# A nanobody against a Bacillota plasmid stabilization protein

A phenylalanine stands among the lysines and arginines of a helical stretch in the target, a plasmid stabilization protein from Bacillota. The binder is a nanobody of 125 residues, with three variable loops, CDR1 to CDR3. All structures and binding outcomes here come from computation, and none has been measured.

Target sequence: MKMEYEIIFSPRARKDFKKIDRETKTKVKEALKGILAVPPKGDIKKLKGFQGRFRLRVGYWRILYSLDRKIGELIVLEILPRKDAYK

Starting nanobody: QVQLQESGGGLVQAGGSLRLSCAASGGADSLLAMGWFRQAPGKEREFVAASNDIGDSTYYADSVRGRFTISRDNAKNTVYLEMNSLKPEDTAVYYCAAGDTWDRRGWRPSDYDFWGQGTQVTVSS

Predicted starting complex, target first:
């Protein structure tokens, strides 16, 4: 069965998204469409210790998200600068 | 700044059809959700329909499901509402709404950041 995901922004992700510039918002929007593709596209990594949590890299940004295939939800949790900028 | 402009409202006989349009400008290409709300005299603004650009998800209030269809033209940042089989109880001012974000509780007006001025739809019996 083909799964269509409902995209949901957490309260934190809403604040994060509002702070980024318009060009970056467009890139984030397009990247999110990519992870919904079959097969998913993008620089995706599953996060250890959290069932169903992933990180998508978009340029100098990381999108943390969770995915529940059973109920068809993709929850954007945070949109952060790349972690290597904070070593 | 994002601006929303509705059009397509008017007077129609019961059983008739109308198509509403909402054009977004002023940085709207980054918006994730667009939808329609309506408000009849003496009532609270109620959800009608919404579209999430990323997942192609659409949602409808039960009162309009099967009669109304929401669609988007992302190249024009425009959302449409095809209203068929109109009833007198559909009479209301219809508002376009849009936001940078969307969650599952997007049925509430507080989930939307930008609003149009509204367009009147009147359905006569």
């Amino acid at each position: 069965m083909k799964m269509e995901y409902e995209i949901i922004f957490s309260p934190r992700a809403r604040k994060d998204f509002k702070k980024i510039d318009r060009e970056t918002k467009t890139k984030v929007k397009e990247a999110l469409k990519g992870i919904l593709a079959v097969p998913p596209k993008g620089d995706i990594k599953k996060l250890k210790g959290f069932q169903g949590r992933f990180r998508l890299r978009v340029g100098y940004w990381r999108i943390l998200y969770s995915l529940d295939r059973k109920i068809g939800e993709l929850i954007v949790l945070e949109i952060l600068p790349r972690k290597d900028a904070y070593k | 700044q994002v601006q929303l402009q509705e059009s397509g409202g008017g007077l129609v006989q019961a059983g008739g059809s109308l198509r509403l349009s909402c054009a977004a400008s002023g940085g709207a290409d980054s918006l994730l959700a667009m939808g329609w709300f309506r408000q009849a005299p003496g009532k609270e603004r109620e959800f009608v329909a919404a579209s999430n650009d990323i997942g192609d998800s659409t949602y409808y209030a039960d009162s309009v499901r099967g009669r109304f269809t929401i669609s988007r033209d992302n190249a024009k940042n425009t959302v449409y509402l095809e209203m068929n089989s109109l009833k007198p109880e559909d009479t209301a001012v219809y508002y376009c709404a849009a936001g940078d974000t969307w969650d599952r509780r997007g049925w509430r007006p507080s989930d939307y950041d930008f609003w149009g001025q509204g367009t009147q739809v009147t359905v006569s019996s």

Numbering is sequential along each chain and follows no antibody scheme. Substitutions are always in the nanobody, and each candidate is compared with the parent sequence, the best design up to that point.

## The three variable loops

The first candidate combines Asp53Glu in CDR2 with Arg104Tyr in CDR3, and ranks worse. One substitution lengthens an acid and the other trades a positive charge for a ring. Neither this candidate nor the starting design can be placed reliably on the target, so contacts offer no explanation.

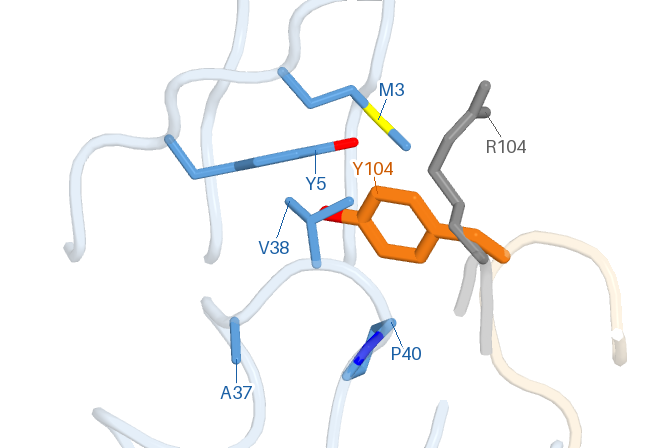
Arg104Tyr near target Met3, Tyr5 and Pro40, with the parent overlaid on the new pose; in close-ups the old side chain is gray, the new one orange and the target's residues blue. These views use one predicted model apiece and draw its polar contacts as dashes; the text goes by what most predictions agree on, which may be fewer bonds.

Gly27Gln in CDR1, with Asp103Glu and Asp111Ser in CDR3, leaves predicted binding about the same. The binding geometry is still undefined, so this says little about what these positions need.

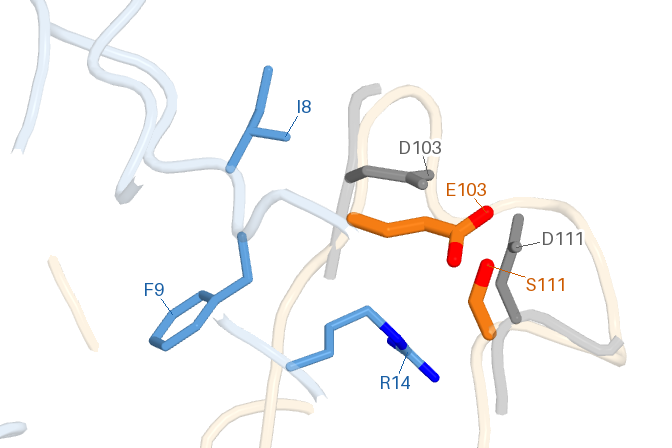
Asp103Glu and Asp111Ser with target Ile8, Phe9 and Arg14.

Asp53Tyr, Thr101Tyr and Arg104Tyr together are predicted to weaken binding. Tyrosine is common in antibody interfaces, but adding these rings to CDR2 and CDR3 yields no dependable pose.

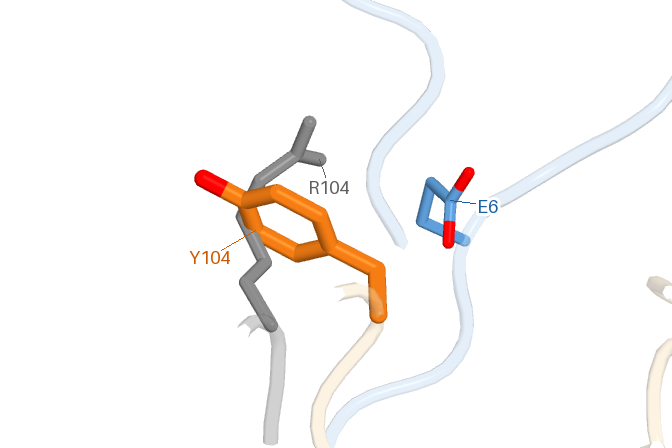
Arg104Tyr near target Glu6, with the parent overlaid on the new pose.

With Asp29Glu in CDR1 and Asp53Tyr and Ile54Val in CDR2, the modelled interaction gets weaker. CDR2 loses a charge and some aliphatic bulk, but the placement is too uncertain to tie either to the result.

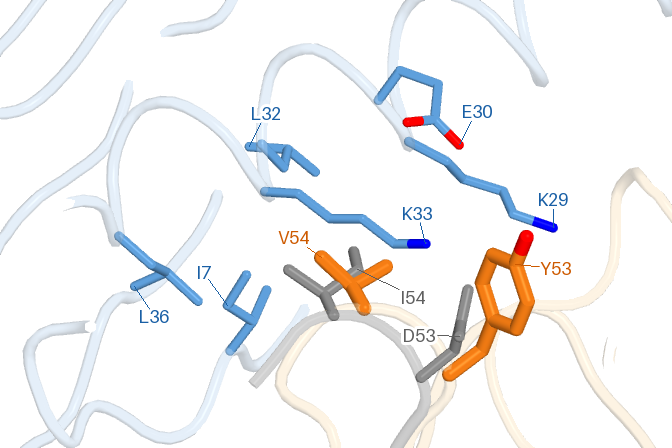
Ile54Val and Asp53Tyr with target Ile7, Lys29, Leu32 and Lys33.

The pair Ser30Asn and Asp103Glu ranks worse. Both modestly enlarge a polar side chain, and again there are no trustworthy contacts to compare. The starting design remains the parent sequence.

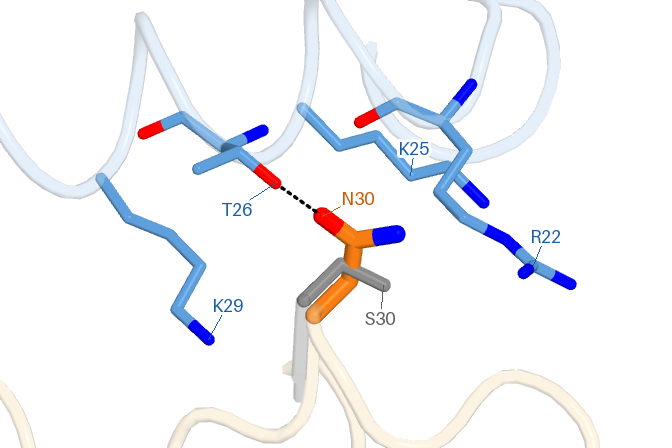
Ser30Asn with target Arg22, Lys25, Thr26 and Lys29.

## CDR2 and the target's N-terminal strand

Gly55Thr, alone in CDR2, is predicted to strengthen binding greatly. The complex now has a defined pose, in which Thr55 rests against target Ile7, on a strand, and Tyr5, in the loop just before it. Glycine has no side chain and leaves a loop flexible. Threonine probably helps by offering a methyl group to these hydrophobic neighbours, and perhaps by restricting the loop's motion. This candidate becomes the parent sequence.

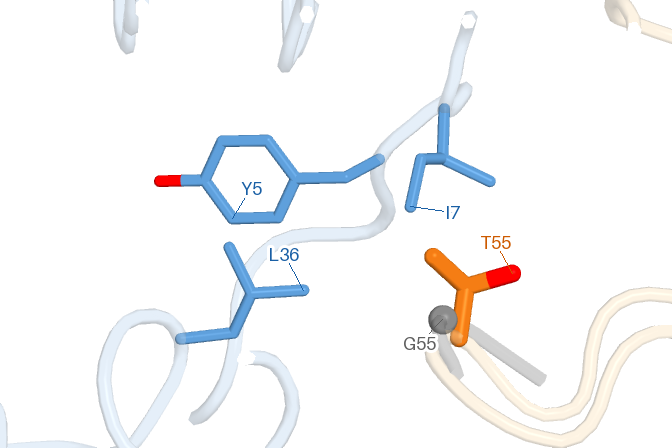
Gly55Thr with target Tyr5, Ile7 and Leu36.

## The loops facing the basic helix

Asp29Glu and Ser30Tyr in CDR1, with Gly106Val in CDR3, make no appreciable difference to the ranking. Position 29 keeps its backbone hydrogen bond to target Lys29, and position 106 makes no lasting contact either way. Tyr30 lies against target Arg22 and Lys25 but gives up the serine's hydrogen bonds to Arg22 and Thr26.

Elsewhere, the nanobody's Leu32 gains contact with target Phe17 and Lys29, while its Asp100 loses a salt bridge to Arg22. Gains and losses may cancel, and the parent sequence stays.

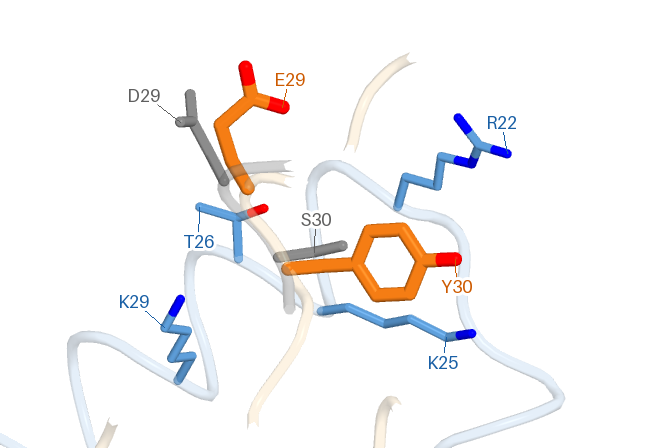
Ser30Tyr and Asp29Glu with target Arg22, Lys25, Thr26 and Lys29.

Ser57Pro in CDR2 and Asp100Met in CDR3 are predicted to destabilize the complex severely. In the parent, Ser57 only grazes target Tyr5, whereas Asp100 sits against Phe17 and forms salt bridges with Arg22 and Lys25. The candidate has no reliable pose. Removing an acid from this basic patch is a plausible cause, though proline could also distort CDR2.

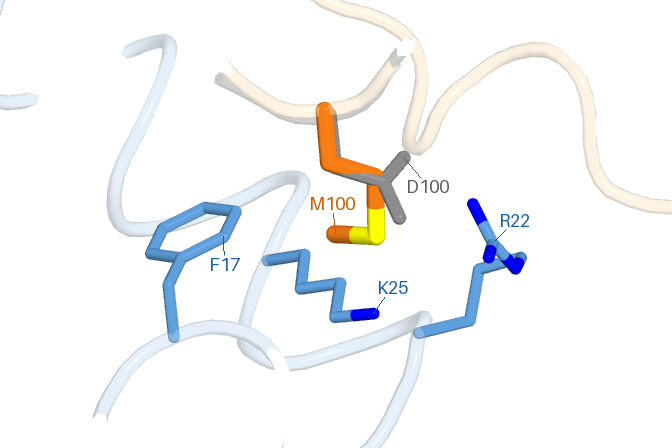
Asp100Met with target Phe17, Arg22 and Lys25, the candidate overlaid on the parent's pose.

Predicted binding is much weaker with Gly27Glu and Leu31Ile, both in CDR1. Ile31 preserves the backbone hydrogen bond to target Lys29. Gly27 brushes target Arg22, but Glu27 finds no stable partner despite its complementary charge, and the nanobody's Val2 and Ser30 also lose hold of Arg22. Replacing the glycine may reshape the loop, although this pair cannot separate the two substitutions.

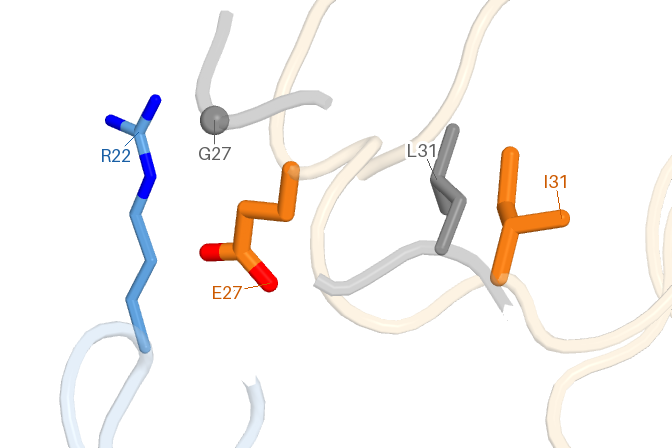
Leu31Ile and Gly27Glu with target Arg22.

The candidate carrying Asp29Glu, Ser30Tyr and Arg104His ranks better. Glu29 retains the backbone bond to target Lys29, and Tyr30 lies across target Arg22, Lys25 and Thr26, where a ring suits the long aliphatic stems of the basic residues. In CDR3, Arg104 had salt bridges to target Glu6 and Glu73, a backbone bond to Ile7 and contact with Ile8. His104 replaces these with a hydrogen bond to Glu6.

Meanwhile, the nanobody's Gly26 gains a backbone hydrogen bond to target Arg22, Thr55 bonds to the backbone of Tyr5, and Asp56 pairs with Lys2. The same CDR1 pair was neutral alongside Gly106Val, so either His104 helps or Val106 masked a benefit. All three substitutions pass into the new parent sequence.

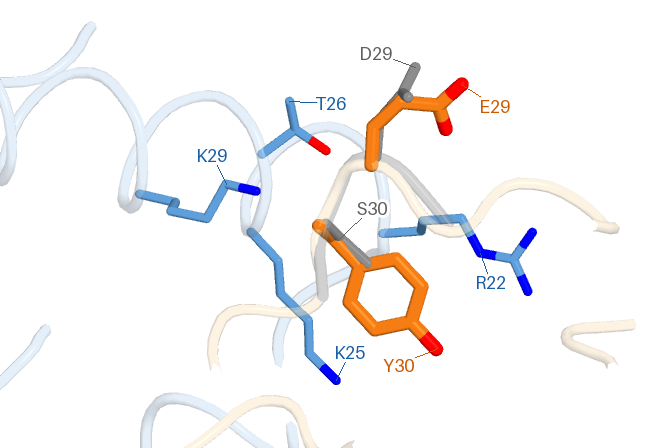
Ser30Tyr and Asp29Glu with target Arg22, Lys25, Thr26 and Lys29.

## CDR3, CDR1 and the surface around target Arg14 and Phe17

Gly27Glu, Thr101Pro and Arg108Leu together rank far worse. Pro101 gives up the threonine's contacts with target Arg14 and Phe17, while the neighbouring Trp102 settles against Phe9 and Arg14. Position 108 stays clear of the target. In CDR1, Glu27 only skims target Arg22, Gly26 loses its bond to that arginine, and Tyr30 leaves target Thr26. A disturbed CDR1 is again a possible cause.

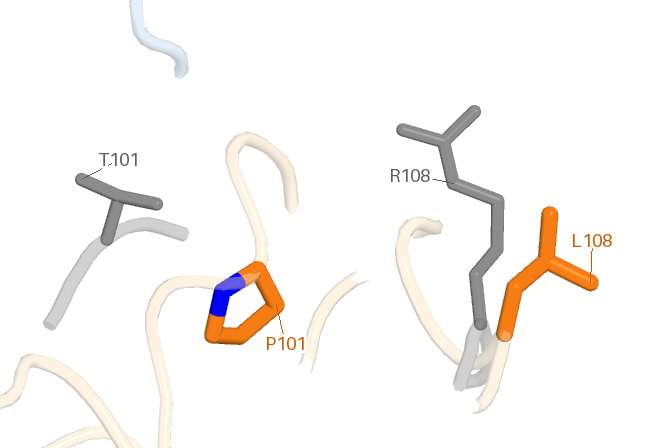
Thr101Pro and Arg108Leu, with the parent overlaid on the new pose and no target residue close enough to draw.

The modelled interaction gets much weaker with Tyr59Asn, Thr101Pro and Asp111Lys. Asn59 loses the tyrosine's slight contact with target Glu6, and Pro101 leaves Arg14 and Phe17, only brushing Phe9. Lys111 puts a positive charge where the aspartate formed a salt bridge with target Arg14, which probably contributes to the loss. In CDR2, Thr55 and Ser57 also lose their bonds to the backbone of target Tyr5.

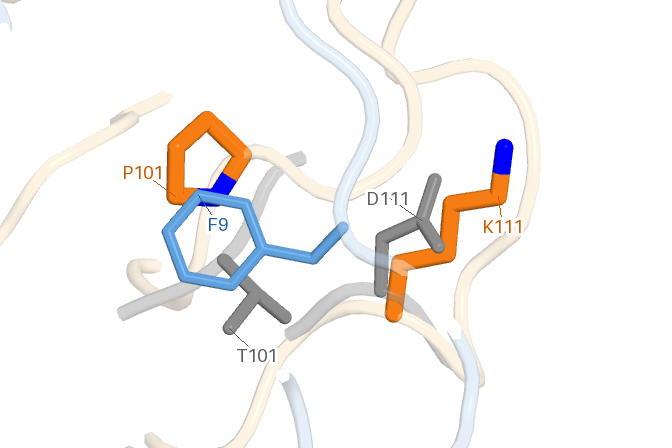
Thr101Pro and Asp111Lys with target Phe9, the parent overlaid on the new pose.

Leu31Arg by itself is predicted to weaken binding sharply. The backbone bond to target Lys29 survives, but the new positive charge lies close to target Lys25. The nanobody's Tyr30 loses contact with that lysine, and Asp100 loses a salt bridge to target Lys18. Charge repulsion is the likely reason, and with only one substitution the cost belongs to position 31.

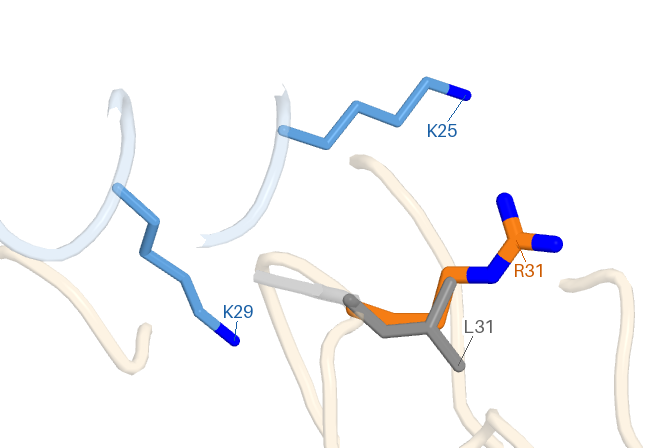
Leu31Arg with target Lys25 and Lys29.

Combining Leu31Ile with Thr101Pro is predicted to stabilize the complex. Ile31 keeps the backbone bond to target Lys29 and adds no charge. Pro101 withdraws from target Arg14 and Phe17, while Trp102 comes to lie against Arg14, a favourable pairing of an aromatic ring with a cation. Thr55 loses its hydrogen bond to target Tyr5 and Asp100 its salt bridge to Lys18, so the contacts do not fully explain the gain.

Proline may stiffen CDR3 in a useful shape, but neither substitution is tested alone. Each appeared earlier in a much poorer candidate, which suggests that those losses came from the accompanying substitutions or the sequence context. Both are carried forward.

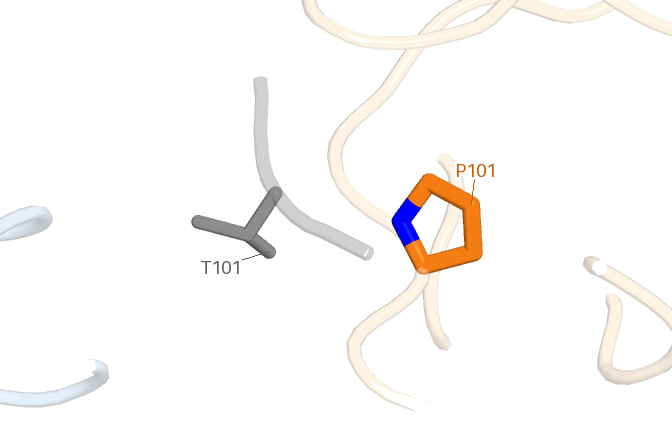
Thr101Pro, with the parent overlaid on the new pose and no target residue close enough to draw.

With Gly27Glu and Trp102Gly, predicted binding is far weaker. Glycine removes the ring that covered target Arg14, glutamate replaces the glycine near target Arg22, and the pose becomes unreliable. Either change could be responsible.

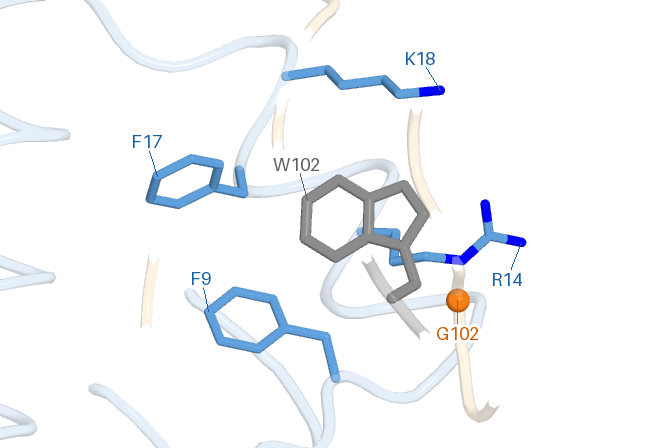
Trp102Gly with target Phe9, Arg14, Phe17 and Lys18.

Gly27Glu paired with Asp111Ser also ranks far worse. Serine cannot reproduce the salt bridge to target Arg14, and the model no longer settles on a pose. Asp111Ser was part of an earlier neutral candidate, but that parent had no defined interface to lose.

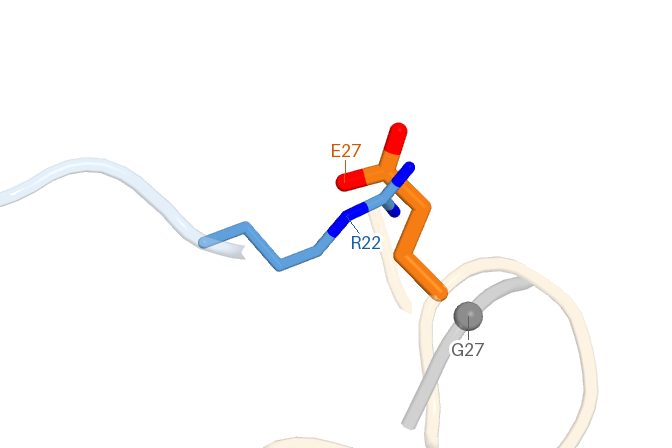
Gly27Glu with target Arg22, the candidate overlaid on the parent's pose.

Gly27Glu, Asp56Gly and Trp102Gly are predicted to destabilize the complex greatly, again leaving no dependable pose. Asp56 has only marginal contact with target Lys2 in the parent. Since the other two substitutions already gave a large loss, its own effect is unknown.

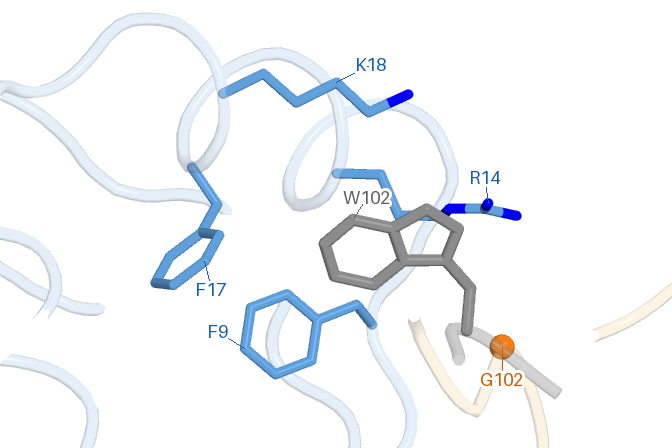
Trp102Gly with target Phe9, Arg14, Phe17 and Lys18.

## The interface as a whole

The best design carries Asp29Glu, Ser30Tyr, Leu31Ile, Gly55Thr, Thr101Pro and Arg104His. It ranks far better than the start, and its interface is predicted with moderate confidence.

Final nanobody: QVQLQESGGGLVQAGGSLRLSCAASGGAEYILAMGWFRQAPGKEREFVAASNDITDSTYYADSVRGRFTISRDNAKNTVYLEMNSLKPEDTAVYYCAAGDPWDHRGWRPSDYDFWGQGTQVTVSS

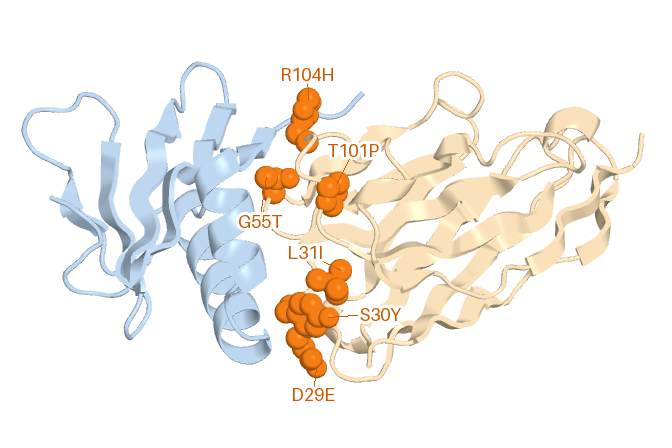
The final complex, with the target in pale blue, the nanobody in pale orange and the side chains that differ from the start as orange spheres.

Along the target's N-terminal strand, the predictions favor a compact side chain with some hydrophobic surface at nanobody position 55. Threonine there, against target Tyr5 and Ile7, is the only gain traced to a single substitution. Around it, Ile54 meets target Ile7, Leu32 and Lys33, Ser57 bonds to the backbone of Tyr5, and His104 bonds to Glu6.

On the basic helix, the favored design uses backbone hydrogen bonds from nanobody positions 26, 29 and 31, a ring at 30 over target Arg22 and Lys25, and an uncharged aliphatic residue at 31. Its Asp53 pairs with target Lys29 and Lys33. Target Phe17 is covered by the nanobody's Leu32 and Asp100, and target Arg14 is held by the ring of Trp102 and the charge of Asp111.

The predictions argue most directly against a positive charge at position 31. With less certainty, because these changes never came alone, they also argue against giving up Asp100, Trp102 or Asp111, and against glutamate at 27, which accompanies a large loss every time it appears. An acid seems to suit this basic target only where the loop can bring it to a partner.